User: The target is a sensor of an ECF-type sigma factor from Bacteroidota.

Target sequence: MKKIFLLFGFITFATLLTEAQVTGNERIGEKIRSLEIGYLTKQLQLTPQEAEKFWPVFNQYRKETRAIMLDEKLTDQLEIDQKLLDVRKKYKKNFTAILGADRAQEVYDSEDRFKALVRKEMNRRIKARQERKNN

Starting nanobody, numbered sequentially: EVQLLESGGGLVQPGGSLRLSCAASGRSLVKLDMAWFRQAPGKERELVSEITINGRTNYADSVKGRFTISRDNSKNTLYLQMNSLKPEDTAVYYCNALFWVSWNISQYWGQGTLVTVSS

This is the structural model for those sequences.
């Protein structure tokens, strides 16, 4: 059951987040990075050979999306959406060469699902933080 | 660094309407995943509505059809239009923002604004 393995990974993530504030701290970023690496490795069923080729390309992809998000001159929603889509279209060719067409599309779907899981866990943590405060 | 300031809370009769505002500063809200949370007395803080950077919205079942989340990019402000208000909507409403770039997540909270729905 693929969903059970994902849930166990997020239980570990939840424990770490309970003990630390999510504030953009570099230590928190490293923990989230480790969780996403594990999540994508499992979701994409990366072999060791594929992973060796995949991760440098994925890191380049993230560098480009990061540059778009950090460009303070970009404030138009449609322009930002188009630029992010253009980056995904560009890197889909590279992922296809490494993983084949089906798993290349799964890269972006898995990325989106991971972000949703993190948001859900952060919302759940808000409840846990309030319970601790009340105690 | 992002700062969030809520306004628009108050006392309203059942069936009434209010519009909450959350003025953001420090970063354009088009790059933020934003949300409204609420906490009723004696209850846990819960998600009311969210809007992602790409404009996708989500609503708690209890408010769906009555509340509308929106944003005005020119004013860098998030809104919650609350219609058909019920006594169970009484809570402190909090603005929440996430700035997620690569693996870094920064979370920001406003101080909250009180909404009281009472006869």
């Amino acid at each position: 059951m693929k969903k059970i393995f994902l849930l166990f990974g997020f239980i570990t993530f939840a424990t770490l987040l309970t003990e630390a504030q999510v504030t953009g701290n570099e230590r928190i970023g490293e923990k989230i990075r480790s969780l996403e690496i594990g999540y994508l490795t499992k979701q994409l069923q990366l072999t060791p050979q594929e992973a060796e080729k995949f991760w440098p390309v994925f890191n380049q992809y993230r560098k480009e999306t990061r540059a778009i998000m950090l460009d303070e001159k970009l404030t138009d929603q449609l322009e930002i959406d188009q630029k992010l889509l253009d980056v995904r279209k560009k890197y889909k060719k590279n992922f296809t060469a490494i993983l084949g067409a089906d798993r290349a599309q799964e890269v972006y779907d898995s990325e989106d699902r991971f972000k949703a899981l993190v948001r859900k866990e952060m919302n759940r943590r808000i409840k846990a933080r309030q319970e601790r405060k009340n105690n | 660094e992002v700062q969030l300031l809520e306004s628009g809370g108050g006392l309203v009769q059942p069936g009434g309407s209010l519009r909450l505002s959350c003025a953001a500063s420090g970063r354009s809200l088009v790059k933020l995943d934003m949300a409204w949370f609420r906490q009723a007395p004696g209850k846990e803080r819960e998600l009311v509505s969210e809007i992602t950077i790409n404009g996708r919205t989500n609503y708690a079942d209890s408010v769906k059809g009555r509340f509308t989340i929106s944003r005005d990019n020119s004013k860098n402000t998030l809104y919650l239009q609350m219609n058909s208000l019920k006594p169970e909507d009484t809570a402190v409403y909090y603005c929440n923002a996430l700035f997620w770039v690569s693996w870094n997540i920064s979370q920001y909270w406003g101080q909250g604004t009180l909404v009281t729905v009472s006869s």

Advisor: All structures and binding effects discussed here are computed, not measured.

User: What do S102G and S106R do in CDR3?

Advisor: They give a predicted gain and form the best design so far. S102 only grazes the target's R62 and R66, whereas G102 hydrogen-bonds to R62 through its backbone, perhaps because glycine lets the loop bend closer. Position 106 stays peripheral. The binder's W103 picks up target F58 but loses I32 and its hydrogen bond to E36. Neither mutation can be credited alone.

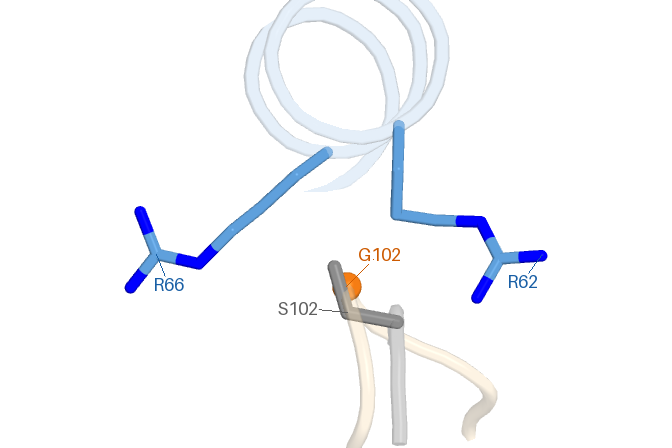
S102G near target R62 and R66, with the old side chain gray, the new one orange and target residues blue. Throughout, dashed lines are the polar contacts of just the one model drawn; only those that persist from model to model count as bonds in the text.

User: How about I53T in CDR2 with W103R?

Advisor: The predicted loss is large, so both are dropped. W103 lies against the target's R33, E36, F58 and R62. Arginine gives up that packing and puts a positive charge near R33. Position 53 makes only glancing contact either way, so the lost tryptophan is the likelier cause.

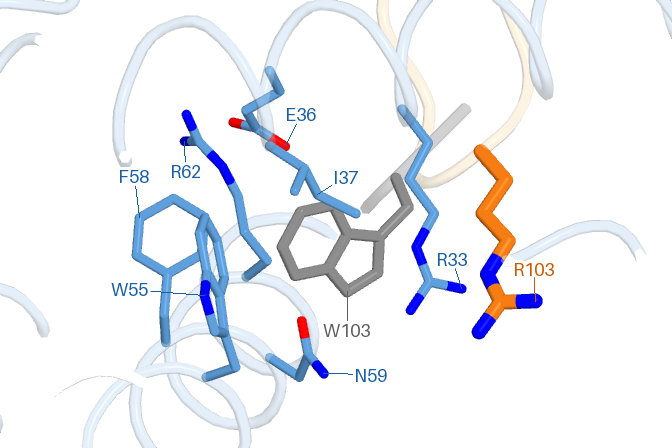
W103R among target residues including R33, E36, F58 and R62.

User: And W100F in CDR3?

Advisor: The predicted effect is neutral, and W100 stays. Both rings pack against the target's K115 and V118, suggesting that the smaller one covers what matters here.

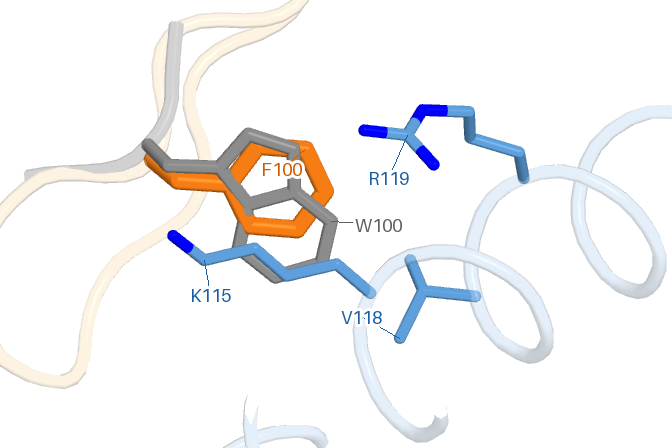
W100F beside target K115, V118 and R119.

User: What happens with K31H in CDR1 and I53P?

Advisor: This step brings a large predicted loss and is discarded. K31 hydrogen-bonds to the backbone of target M69, D71 and L74, as suits a long side chain ending in a donor-rich amine. Histidine still touches M69 and I80 but makes none of those bonds. Proline gives up I53's light contacts and may also strain CDR2.

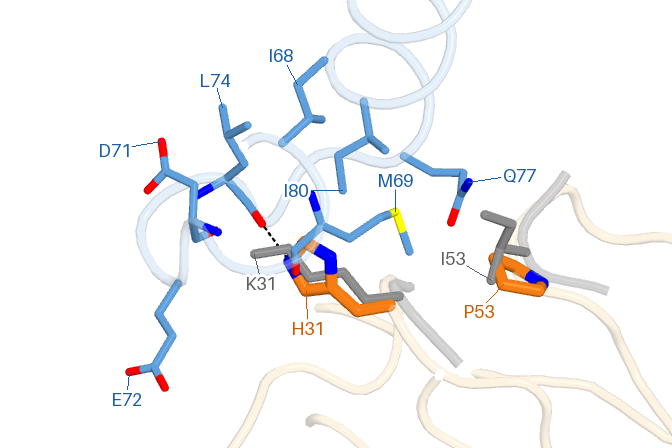
K31H and I53P with target residues including M69, D71, L74 and Q77.

User: What about E50Y in CDR2 and V101A in CDR3?

Advisor: Their predicted effect is negative, and neither is kept. Tyrosine cannot replace E50's salt bridge with the target's R119. V101 packs against target R66 and L70, while the shorter alanine reaches only L70. Either change could be responsible.

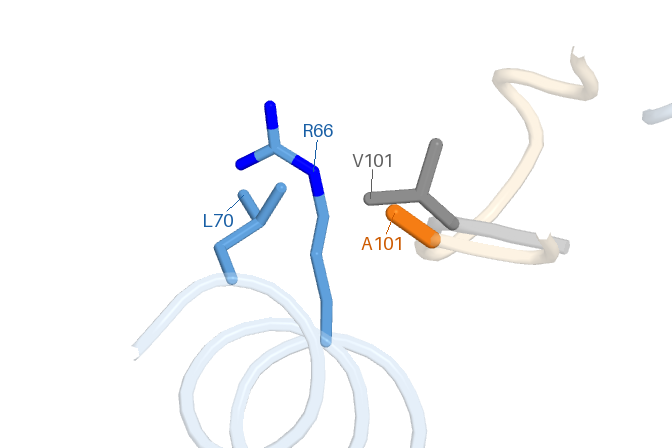
V101A beside target R66 and L70.

User: How do S28T in CDR1 and T52P in CDR2 fare?

Advisor: The result is a predicted gain, and both join the best design so far. Position 28 rests against the target's T75 before and after. T52 has no stable contact, but proline packs against target R119, as the binder's D33 now does too. K31 adds a hydrogen bond to target I68's backbone. Better enclosure of R119 may explain the gain, though the mutations are not separated.

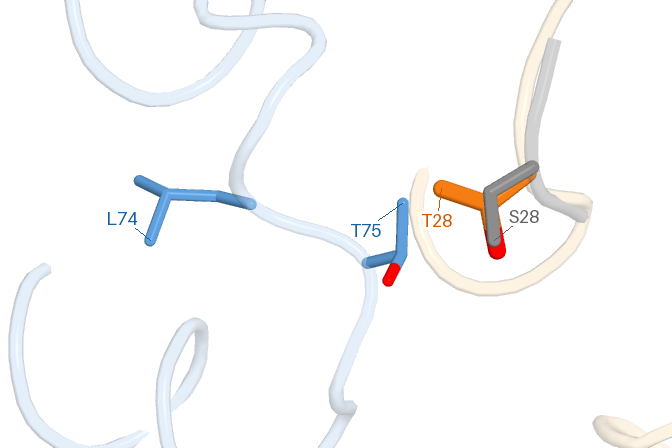
S28T next to target L74 and T75.

User: What do L98F and Y108S do in CDR3?

Advisor: They cause a large predicted loss and are set aside. Phenylalanine touches the target's R119 and M122 just as leucine does, and position 108 has no lasting contact either way. Elsewhere, framework F37 leaves target I126, and K31 loses its contacts with I68 and L74. The bulkier ring may disturb the fit, but the direct contacts do not show why.

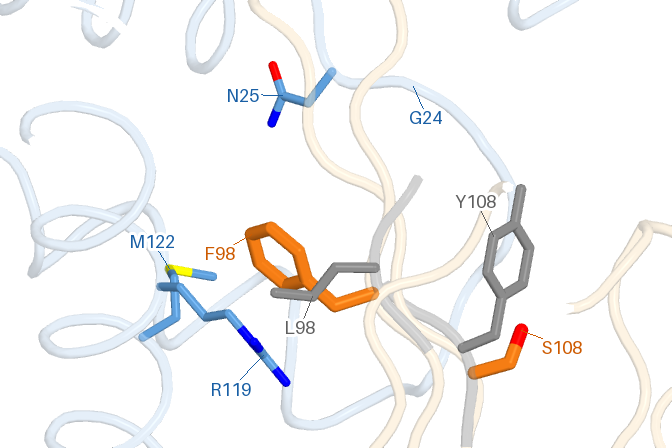
L98F and Y108S with target G24, N25, R119 and M122.

User: And F99Q, also in CDR3?

Advisor: The predicted effect is negative, so F99 remains. Its ring lies against the target's hydrophobic M69 and L70, while polar glutamine holds neither. The neighboring V101 also leaves L70, suggesting that F99 supports this stretch of the loop.

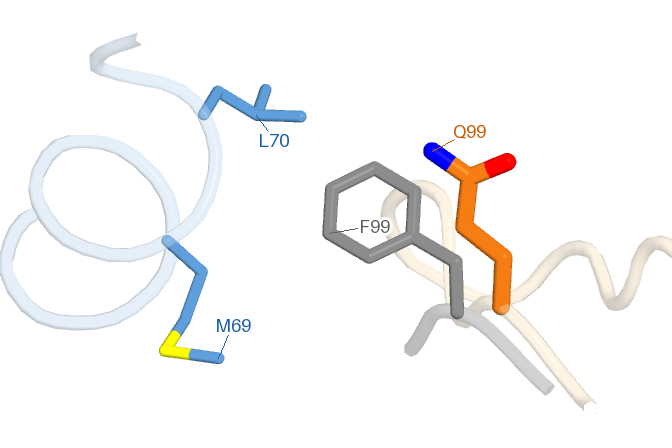
F99Q beside target M69 and L70.

User: What about R27K in CDR1?

Advisor: A predicted loss follows, and arginine stays. The binder's R27 only brushes target M69 and L70, and lysine keeps the charge without any stable contact. Such small differences do not clearly explain the outcome.

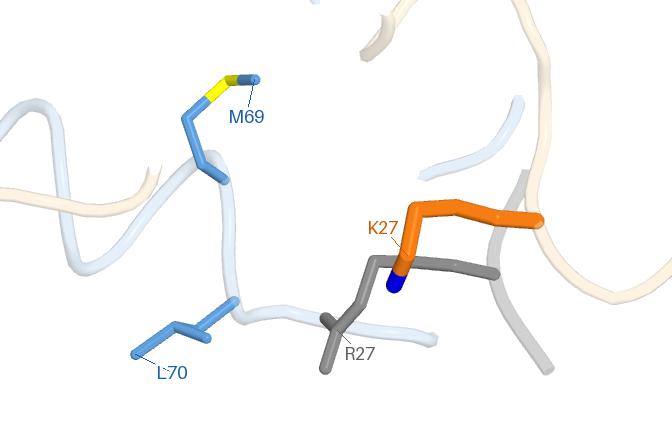
R27K near target M69 and L70.

User: How does V30I fare in the same loop?

Advisor: It gives a predicted loss and is not kept. Valine packs against the target's Q77, and isoleucine adds T75 and I80. However, the binder's T28 loses T75, and K31 loses I68 and L74. The extra methyl group may displace its neighbors.

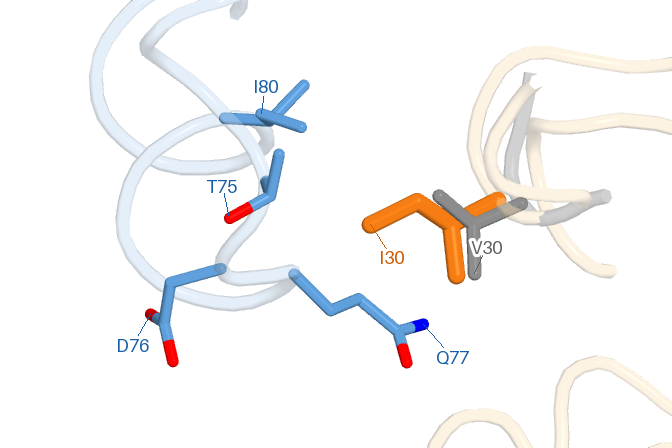
V30I with target T75, D76, Q77 and I80.

User: What does F99W do?

Advisor: Its predicted effect is negative, leaving F99 in place. Tryptophan keeps target L70 but loses M69, and framework F37 loses I126. Since glutamine also fares worse, this patch seems to favor phenylalanine's shape as well as its hydrophobicity.

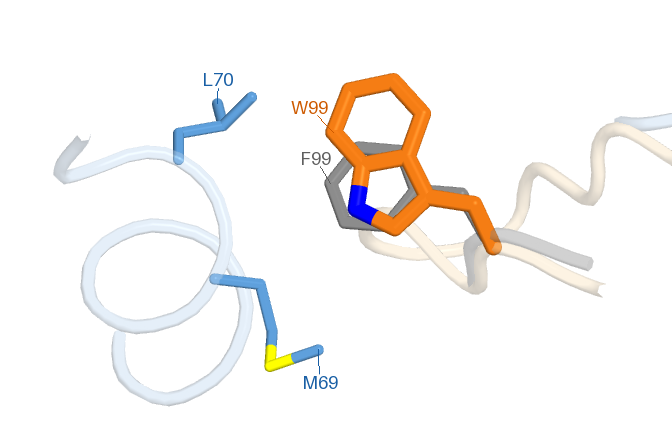
F99W against target M69 and L70.

User: And P52V with Y108K?

Advisor: The pair produces a large predicted loss and is dropped. Valine lacks proline's packing against the target's R119, and position 108 still has no stable partner. The binder shifts, with its D33 trading a salt bridge to R119 for one to K115. It also forms a bridge from its R56 to target D112, but these new pairings apparently do not compensate.

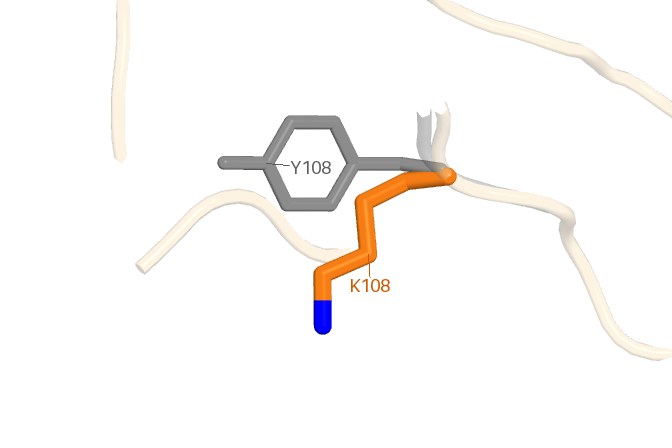
Y108K, with the old binder laid onto the new pose and no target residue close enough to draw.

User: What happens with G102L?

Advisor: The predicted effect is strongly negative, so glycine stays. Leucine keeps the backbone hydrogen bond to target R62 and adds packing against R62 and R66, but the binder's W103 loses R62. With both serine and leucine, a side chain here may hinder the loop from seating W103.

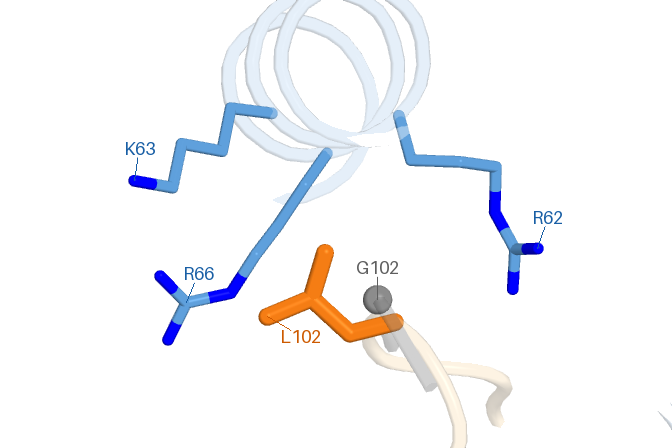
G102L beside target R62, K63 and R66.

User: How about L98M with Y108S?

Advisor: This step is a predicted loss, and neither mutation carries forward. Methionine keeps the target's M122 but loses R119, and the binder's F99 comes away from M69 and L70. S108 makes no lasting contact. Because Y108S accompanies both L98 mutations, its share of the losses is unknown.

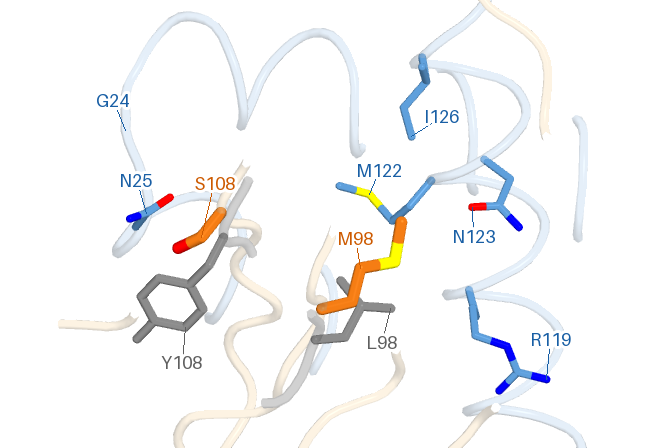
L98M and Y108S with target residues including N25, R119 and M122.

User: What do T28S and W103Y do?

Advisor: Together they give a large predicted loss and are discarded. Serine still touches target T75. Tyrosine contacts target G29 and R33 but gives up E36, F58 and R62, and G102's backbone hydrogen bond disappears. The smaller ring probably cannot span tryptophan's site, although T28S may contribute.

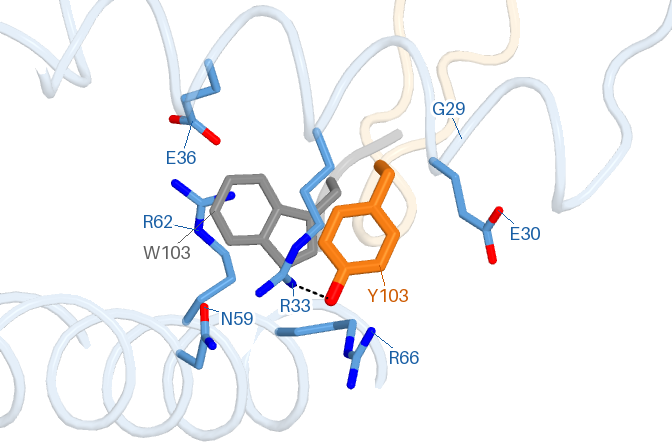
W103Y among target residues including G29, R33, E36 and R62.

User: And I53R?

Advisor: The predicted effect is positive, and it enters the best design so far. Isoleucine only skims the target's M69 and Q77, whereas arginine reaches D81 and forms a salt bridge, the likely source of the gain. W103 also picks up target I37. K31 loses its contacts with I68 and L74's side chain, so those appear dispensable.

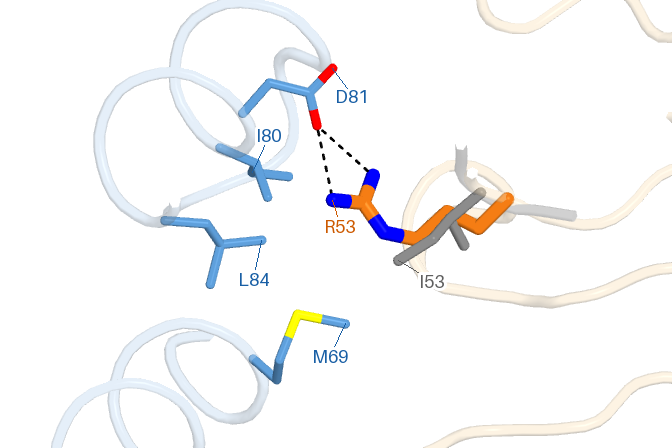
I53R with target M69, I80, D81 and L84.

User: Which design is best overall?

Advisor: The one carrying S28T, T52P, I53R, S102G and S106R, which shows a large predicted gain over the start and a confidently modelled interface.

Its sequence is: EVQLLESGGGLVQPGGSLRLSCAASGRTLVKLDMAWFRQAPGKERELVSEIPRNGRTNYADSVKGRFTISRDNSKNTLYLQMNSLKPEDTAVYYCNALFWVGWNIRQYWGQGTLVTVSS

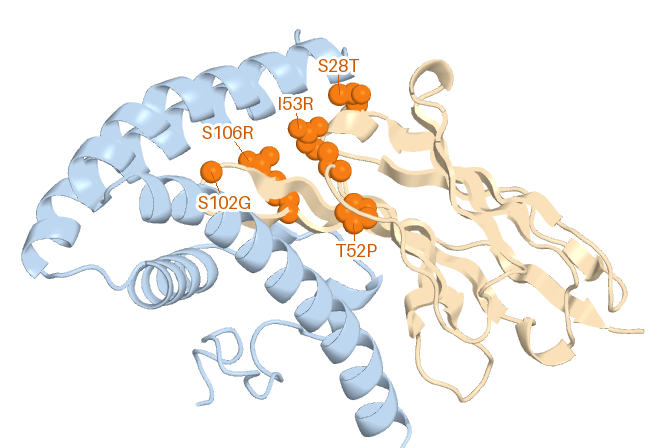
The final complex, with the target pale blue, the binder pale orange and side chains that differ from the start as orange spheres.

User: What does this target want from a binder?

Advisor: The predictions favor closely fitted hydrophobic groups in CDR3: W103 against target R33, E36, I37, F58 and R62, F99 against M69 and L70, and tryptophan or phenylalanine at 100 against K115 and V118. Glycine suits position 102, and V30 and R27 are preferred to their close analogues. Among polar contacts, they favor K31 bonding to the target backbone at M69, D71 and L74, and R53 pairing with D81.

Target R119 is surrounded by the binder's acidic D33 and E50 and nonpolar P52 and L98, while framework F37, R45 and W109 cover target I126. Support for keeping K31, E50, P52, L98, V101 and W103 comes from paired mutations, so it is less certain.

The predictions disfavor extra bulk at 30, 99 or 102, glutamine at 99 and, more tentatively, a positive charge at 103 facing target R33. Added contacts tend not to help when they unseat a neighbor.